Side-chain edits in a minibinder against an Undibacterium DUF1801 protein

The target was a DUF1801 domain-containing protein from Undibacterium: MENRVEQFLQDLRLTNAVCYELVQALRQQILSASNSTDETVQEEIKYGGILFAVEQAFCGIFAYANHVSLEFGEGAGLPDQFGVLEGKGKFRRHIKLTTLADIKNKHVMHYIKLAYQGL

The starting minibinder was: SRLRRLAALQRIRAFRERFSEPYAELTGDREVAREARRDARENPREVELWTPDSPEYQEGLREFQEARRELQ

All structures and effects on binding described here were computed by a prediction model, and none was measured in the laboratory.

The first design carried R18L. Arg18, on binder helix 1, lay against the target's Phe62, hydrogen-bonded to its Tyr64 and formed a salt bridge with its Glu71. Applied to the starting binder, the edit was predicted to disfavor binding and was dropped. Leucine touched target Tyr47 and Phe62 but made neither polar interaction, which suggested that hydrophobic contact could not replace the charged end of the arginine.

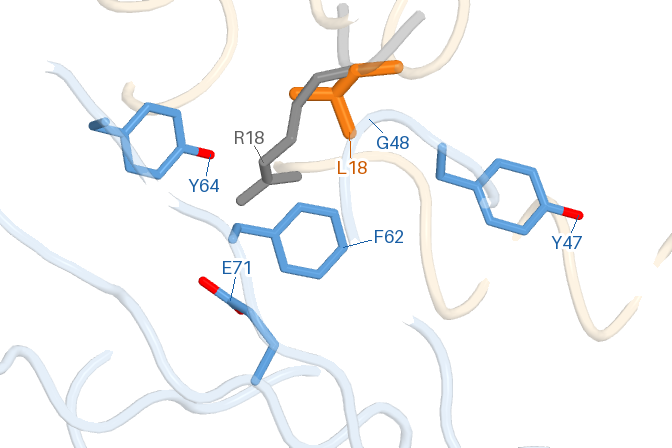
R18L beside target Tyr47, Gly48, Phe62, Tyr64 and Glu71, with the old side chain gray, the new one orange and target residues blue. Dashes in these pictures mark polar contacts in a single prediction; some don't hold up in repeat predictions, and the text doesn't count them.

Next came E66Q, at a helix 5 glutamate with no lasting contact to the target. The model suggested that this enhanced recognition, and the design became the current lead. Gln66 also stayed clear of the target. Elsewhere, binder Asn43 engaged target Tyr47, while binder Glu46 lost its polar links to target Lys46 and Tyr47. Removing a negative charge may have acted indirectly, but the contacts did not explain the gain.

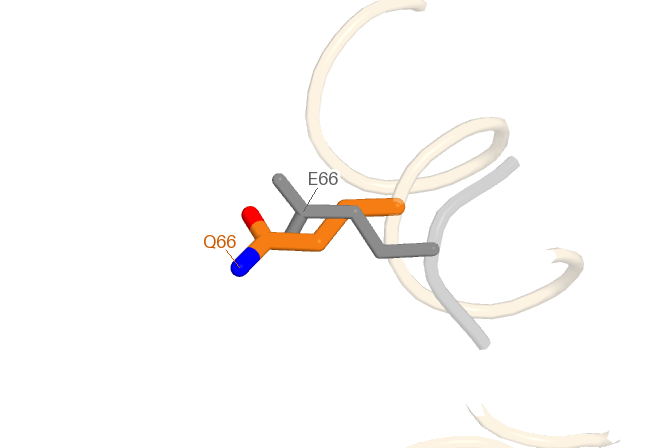
E66Q, with no target residue near enough to draw.

E17A+L49D changed binder Glu17, which rested on target Tyr47 and Gly48 and hydrogen-bonded to the latter's backbone, and Leu49 on helix 4, which leaned on target Arg92. The pair was a large predicted regression from the current lead. Ala17 kept only the Tyr47 contact, and Asp49 merely grazed target Lys90. Losing the hydrogen bond or trading a hydrophobic side chain for a carboxylate could each have been costly, and the two could not be separated.

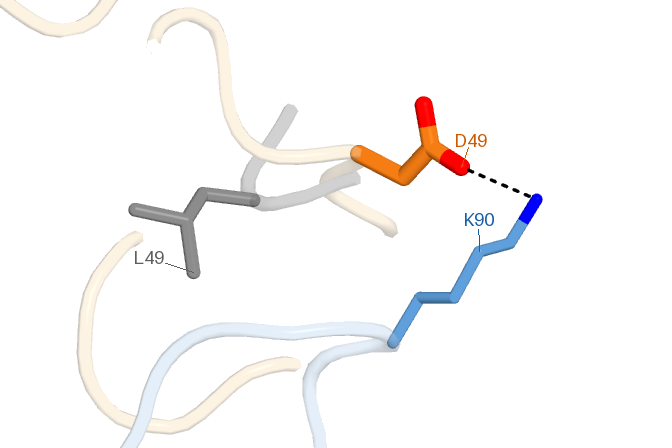
L49D near target Lys90, with the old binder superimposed on the new pose.

A14F replaced a helix 1 alanine that scarcely reached target Tyr47 and Gly48. For this edit, the model expected binding to rise sharply, and it was carried forward with E66Q. The new ring settled against target Gly48, Phe62 and Tyr64, and binder Arg11 gained contact with that tyrosine, although binder Arg18 lost its hydrogen bond to it. Phenylalanine probably covered an aromatic patch that a methyl group was too small to bury.

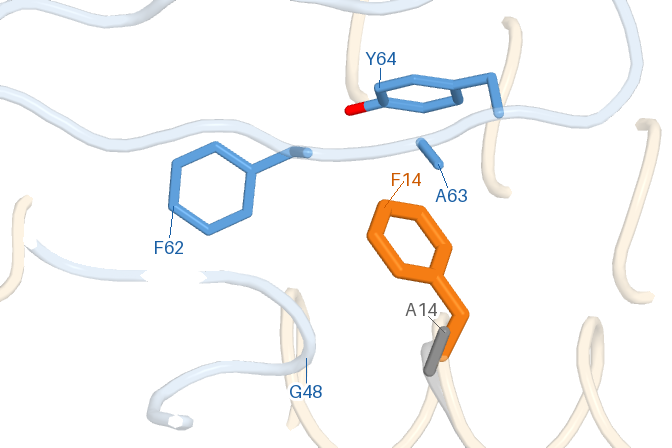
A14F with target Gly48, Phe62, Ala63 and Tyr64.

E17D+A40K shortened binder Glu17, which now touched only target Tyr47, and replaced a helix 3 alanine outside the interface. This binder was predicted to hold the target much as the current lead did, and neither edit was kept. Asp17 still met Tyr47 and Lys40 found no stable partner, so the interface was little changed.

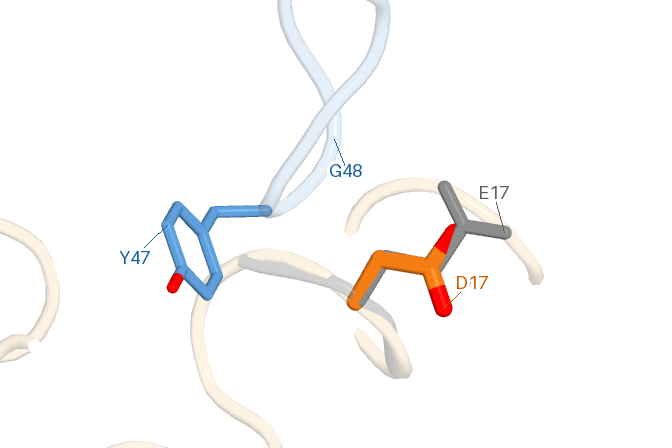
E17D beside target Tyr47 and Gly48.

Q10I+E48R altered both helix 1 and helix 4. Binder Gln10 hydrogen-bonded to the target's Thr15 and Asp11 backbone, while binder Glu48 lay on the target's Gly89 and Arg92 and bonded to the backbone of its Lys90 and Arg92. Applied to the current lead, the pair disfavored binding in the model. The pose shifted, with Ile10 touching target Asp11 and Thr15 and Arg48 only brushing target Tyr47 and Arg92. The lost hydrogen bonds were a plausible cause, though neither edit could be singled out.

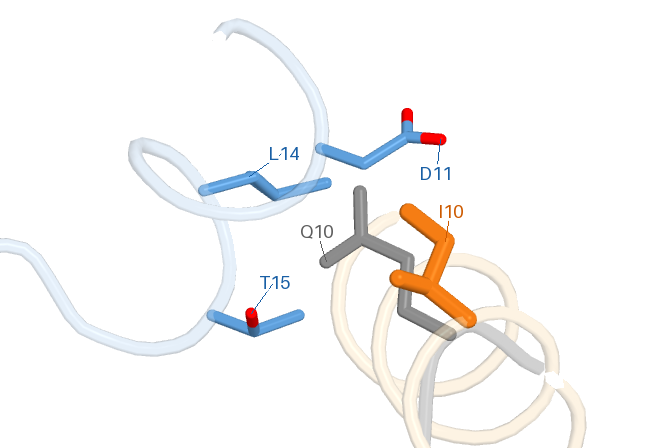
Q10I with target Asp11, Leu14 and Thr15, the old binder overlaid on the new pose.

E46W replaced a helix 4 glutamate resting on target Tyr47. The model suggested essentially no effect on recognition, and the edit was left behind. Tryptophan reached into a broad target pocket that included Tyr47, Leu51, Cys59, Phe62 and Phe72, and its backbone bonded to target Arg92. Meanwhile binder Glu48 exchanged its bonds to the target backbone for a salt bridge with that arginine. This rearrangement may have offset the added burial.

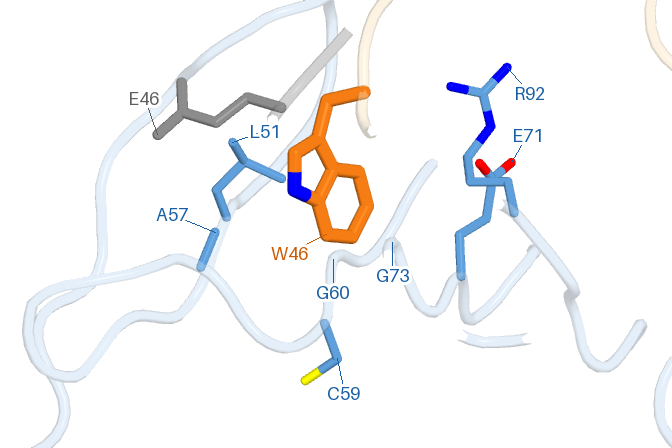
E46W among target Leu51, Ala57, Cys59, Gly60, Glu71, Gly73 and Arg92.

E17N+E48F changed binder Glu17, next to target Tyr47, and binder Glu48, on the target loop from Gly89 to Arg92. The prediction showed no real change from the current lead, which stayed in place. Asn17 kept its tyrosine contact, and Phe48 entered much the same pocket that Trp46 had occupied. Binder Arg45 lost its salt bridge to target Glu74, so filling the pocket again seemed to come at the expense of polar contacts.

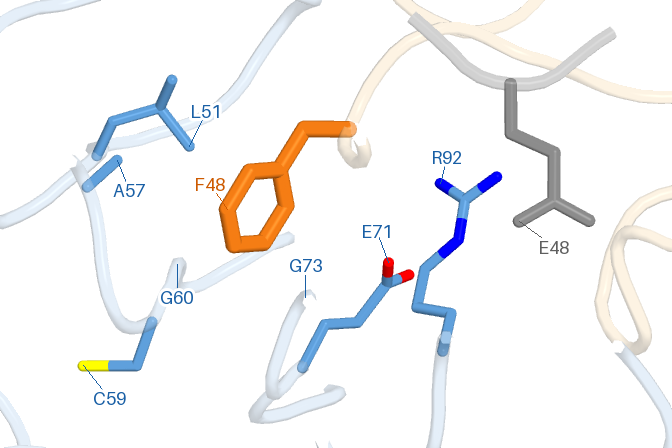
E48F among target Leu51, Ala57, Cys59, Gly60, Glu71, Gly73 and Arg92, with the old binder superimposed on the new pose.

L3P replaced a leucine near the start of helix 1 that touched target Leu14. The model expected binding to hold, and the edit was not adopted. Proline made no lasting target contact, implying that this peripheral packing mattered little. Its place in the first turn, where helices tolerate proline best, probably spared the fold.

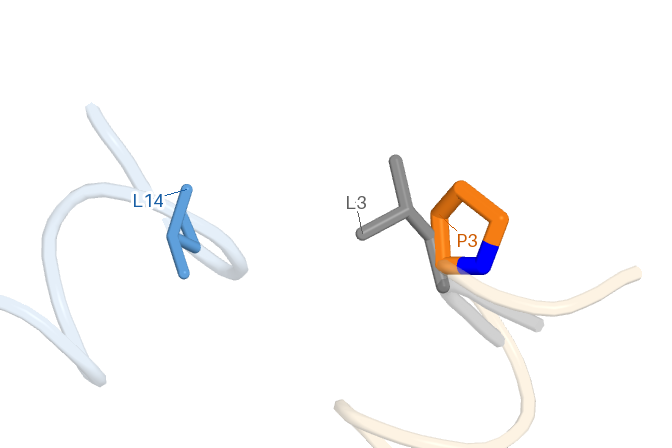
L3P beside target Leu14.

E63L changed a helix 5 glutamate that lay against target Tyr64 and Ala65 and hydrogen-bonded to the alanine's backbone. This binder was predicted to bind more loosely. Leucine preserved both packing contacts but could not accept the hydrogen bond, and binder Arg11 and Phe14 lost some packing nearby. The carboxylate likely helped position the binder on this target loop.

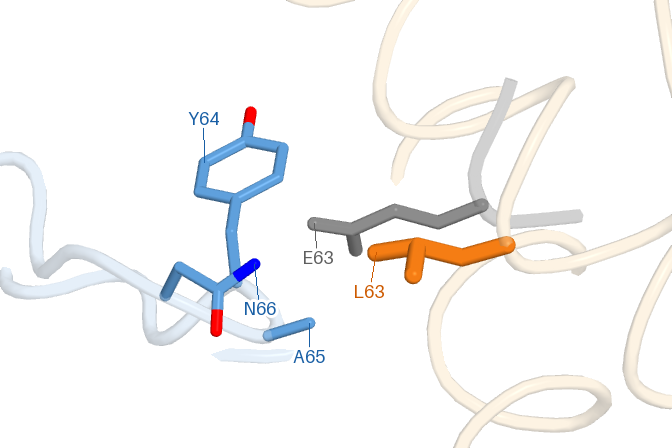
E63L with target Tyr64, Ala65 and Asn66.

E56F replaced another helix 5 glutamate, which touched target Tyr64, hydrogen-bonded to target His67, Ser69 and His94, and sat close to the like-charged target Glu71. Applied to the current lead, the edit was computed to disfavor binding. The ring met Tyr64, Ser69 and His94 on the target, but the hydrogen bonds were gone, as were those from binder Gln10 and Arg11 to the target backbone. The polar network apparently mattered more than relief of the charge repulsion.

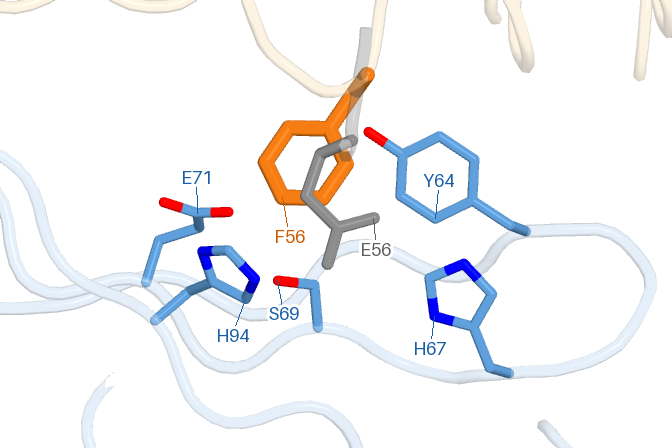
E56F with target Tyr64, His67, Ser69, Glu71 and His94.

One turn along, E59Q neutralized a binder glutamate that touched and hydrogen-bonded to target His67. The model suggested that recognition was unaffected, and the current lead stood. Glutamine lay against target Tyr64 instead, so the histidine bond appeared dispensable, or at least easily compensated.

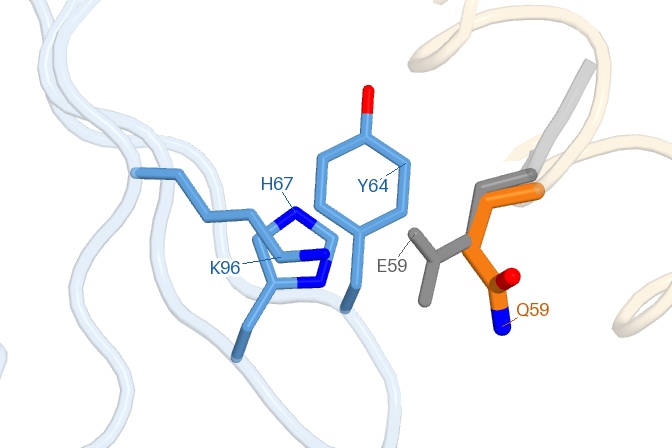
E59Q with target Tyr64, His67 and Lys96.

N43E changed a binder loop asparagine that only skimmed target Lys46 and Tyr47. It came out as a predicted regression from the current lead. Glutamate formed a salt bridge with that lysine and rested on the tyrosine, but binder Phe14 lost contact with target Phe62 and Tyr64, and binder Gln10 lost its bond to target Asp11. The local gain may have drawn helix 1 away from a more valuable fit.

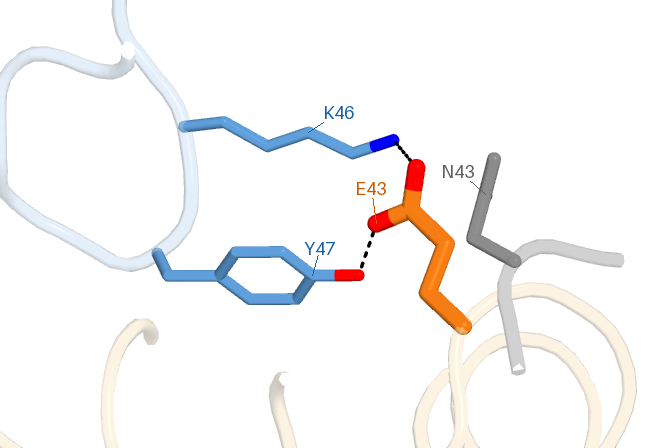
N43E beside target Lys46 and Tyr47.

F14R replaced the binder ring seated on target Gly48, Phe62 and Tyr64. For this edit, the model expected binding to fall. Arginine touched target Phe8 and Gly48 and bonded to the backbone of target Ala63, but no longer packed against Phe62 or Tyr64. Taken with the earlier alanine, this suggested that the site favored an aromatic face and that length alone was insufficient.

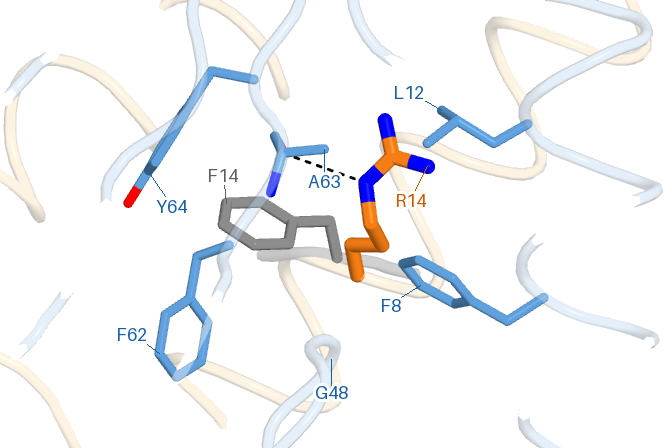
F14R among target Phe8, Leu12, Gly48, Phe62, Ala63 and Tyr64.

E17D+P55E shortened binder Glu17, against target Tyr47, and replaced a helix 5 proline that had no stable target contact. This binder was predicted to bind more tightly and became the current lead. Asp17 hardly reached the target, whereas Glu55 lay along target Lys88 and formed a salt bridge with it. Helix 4 also sat differently: binder Glu48 lost its bonds to the target backbone, binder Leu49 met target Glu74 and Phe91, and binder Trp50 occupied the target pocket around Leu51 and Cys59. Since E17D had been neutral alongside A40K, P55E seemed the likelier contributor, though it was never tried alone.

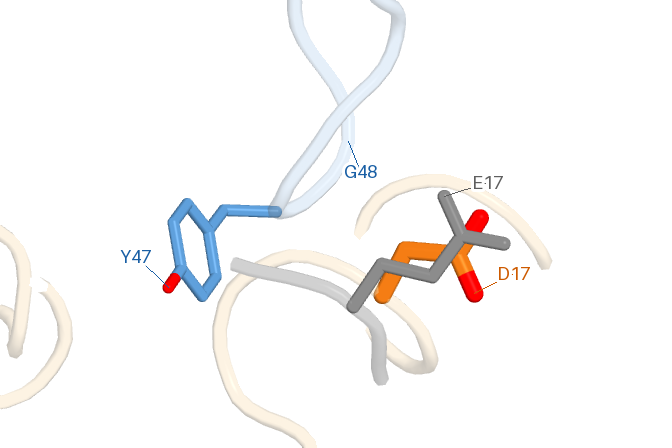
E17D near target Tyr47 and Gly48.

E55L then replaced the binder glutamate paired with target Lys88. Applied to the current lead, it was binding-neutral in the model and was not kept. Leucine still lay along the lysine without a salt bridge, suggesting that the charge pair was not essential.

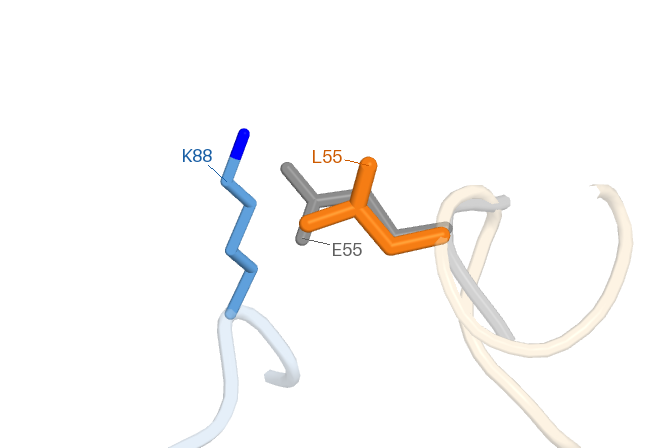
E55L beside target Lys88.

R11M changed a helix 1 arginine that bonded to the backbone of target Ala63 and rested on target Tyr64 and Ala65. The model suggested no appreciable effect on recognition, so arginine stayed. Methionine retained the packing without the hydrogen bond, and binder Phe14 picked up contact with Ala63. A long, flexible side chain seemed to be enough here.

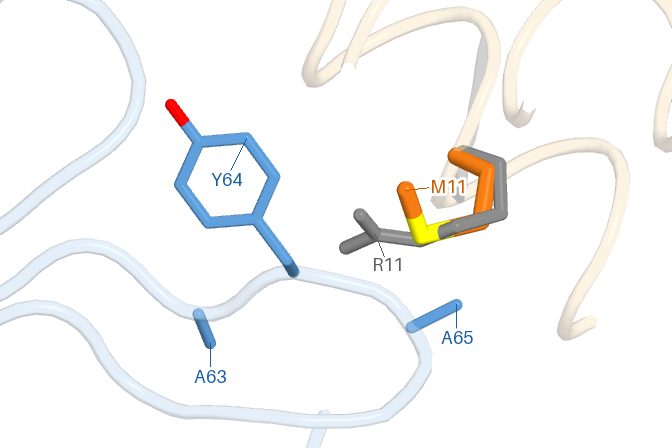
R11M with target Ala63, Tyr64 and Ala65.

A7S added a hydroxyl to a helix 1 alanine sitting against target Thr15. The computed result was about level with the current lead, and the edit was set aside. Serine only grazed the threonine, suggesting that this small contact could loosen at little cost.

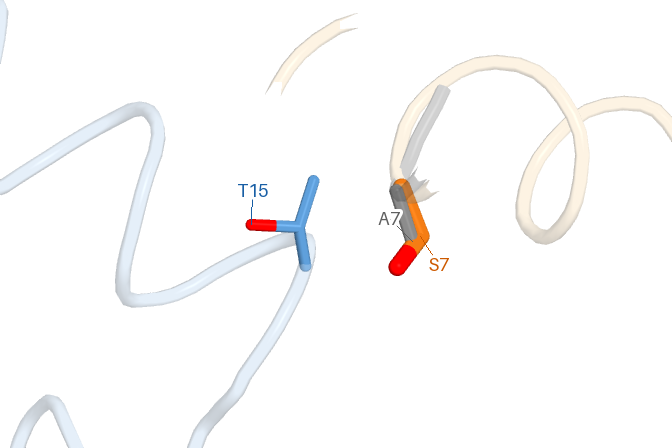
A7S beside target Thr15.

E55W put a bulky ring in place of the binder glutamate that formed the salt bridge with target Lys88. The model expected binding to hold, and glutamate was retained. Tryptophan lay against the lysine as leucine had. With such different residues faring alike, any benefit at this position probably came from reaching Lys88 or from removing proline's constraint on the backbone.

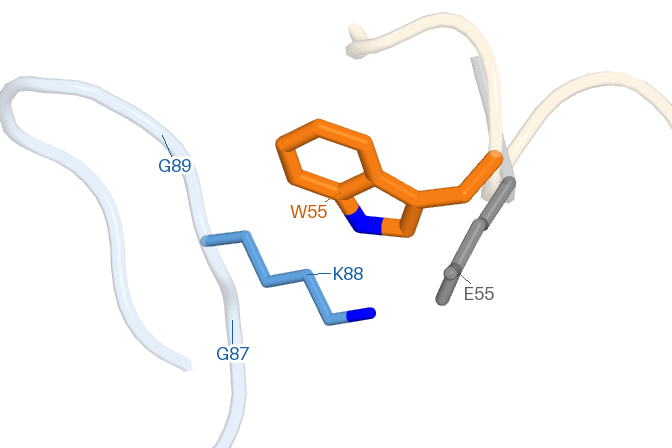
E55W with target Gly87, Lys88 and Gly89.

The best design overall carried A14F+E17D+P55E+E66Q and was predicted, with a confidently modelled interface, to bind far better than the start: SRLRRLAALQRIRFFRDRFSEPYAELTGDREVAREARRDARENPREVELWTPDSEEYQEGLREFQQARRELQ

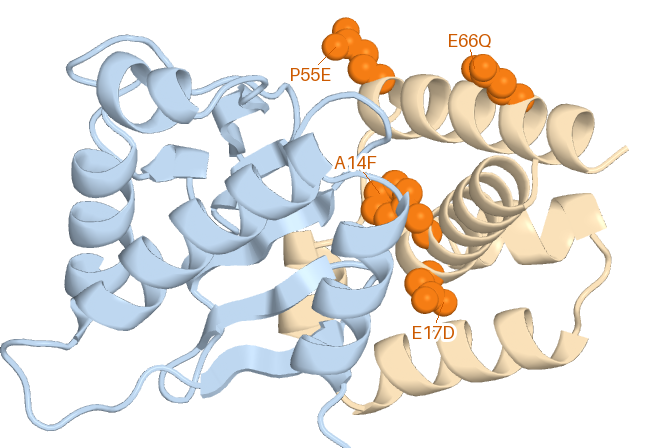
The final complex, with the target pale blue, the binder pale orange and the side chains that differ from the start as orange spheres.

Taken together, the predictions favored a binder that covered the target's aromatic surface while keeping the polar contacts around it. The clearest preference was for phenylalanine at binder position 14, near target Gly48, Phe62 and Tyr64. Around it, they favored binder Arg18 paired with target Glu71, Glu63 bonded to the backbone of target Ala65, and Glu56 in a polar setting, where it finally paired with target Arg92. Binder Gln10, hydrogen-bonded to target Asp11 and Thr15, and a hydrophobic Leu49 on helix 4 also looked worth keeping, though that evidence came from paired edits. Binder Trp50 filled the target pocket around Leu51 and Cys59, but placing a ring there from position 46 or 48 had brought no net predicted gain.

The model was more permissive at binder positions 3, 7, 11 and 59, accepted glutamate, leucine or tryptophan at 55, and preferred glutamine to glutamate at 66 for no evident structural reason. The changes it argued against were alanine or arginine at 14, the hydrophobic replacements tried at 18, 56 and 63, and glutamate at 43, whose new salt bridge came with a loss of packing at binder Phe14.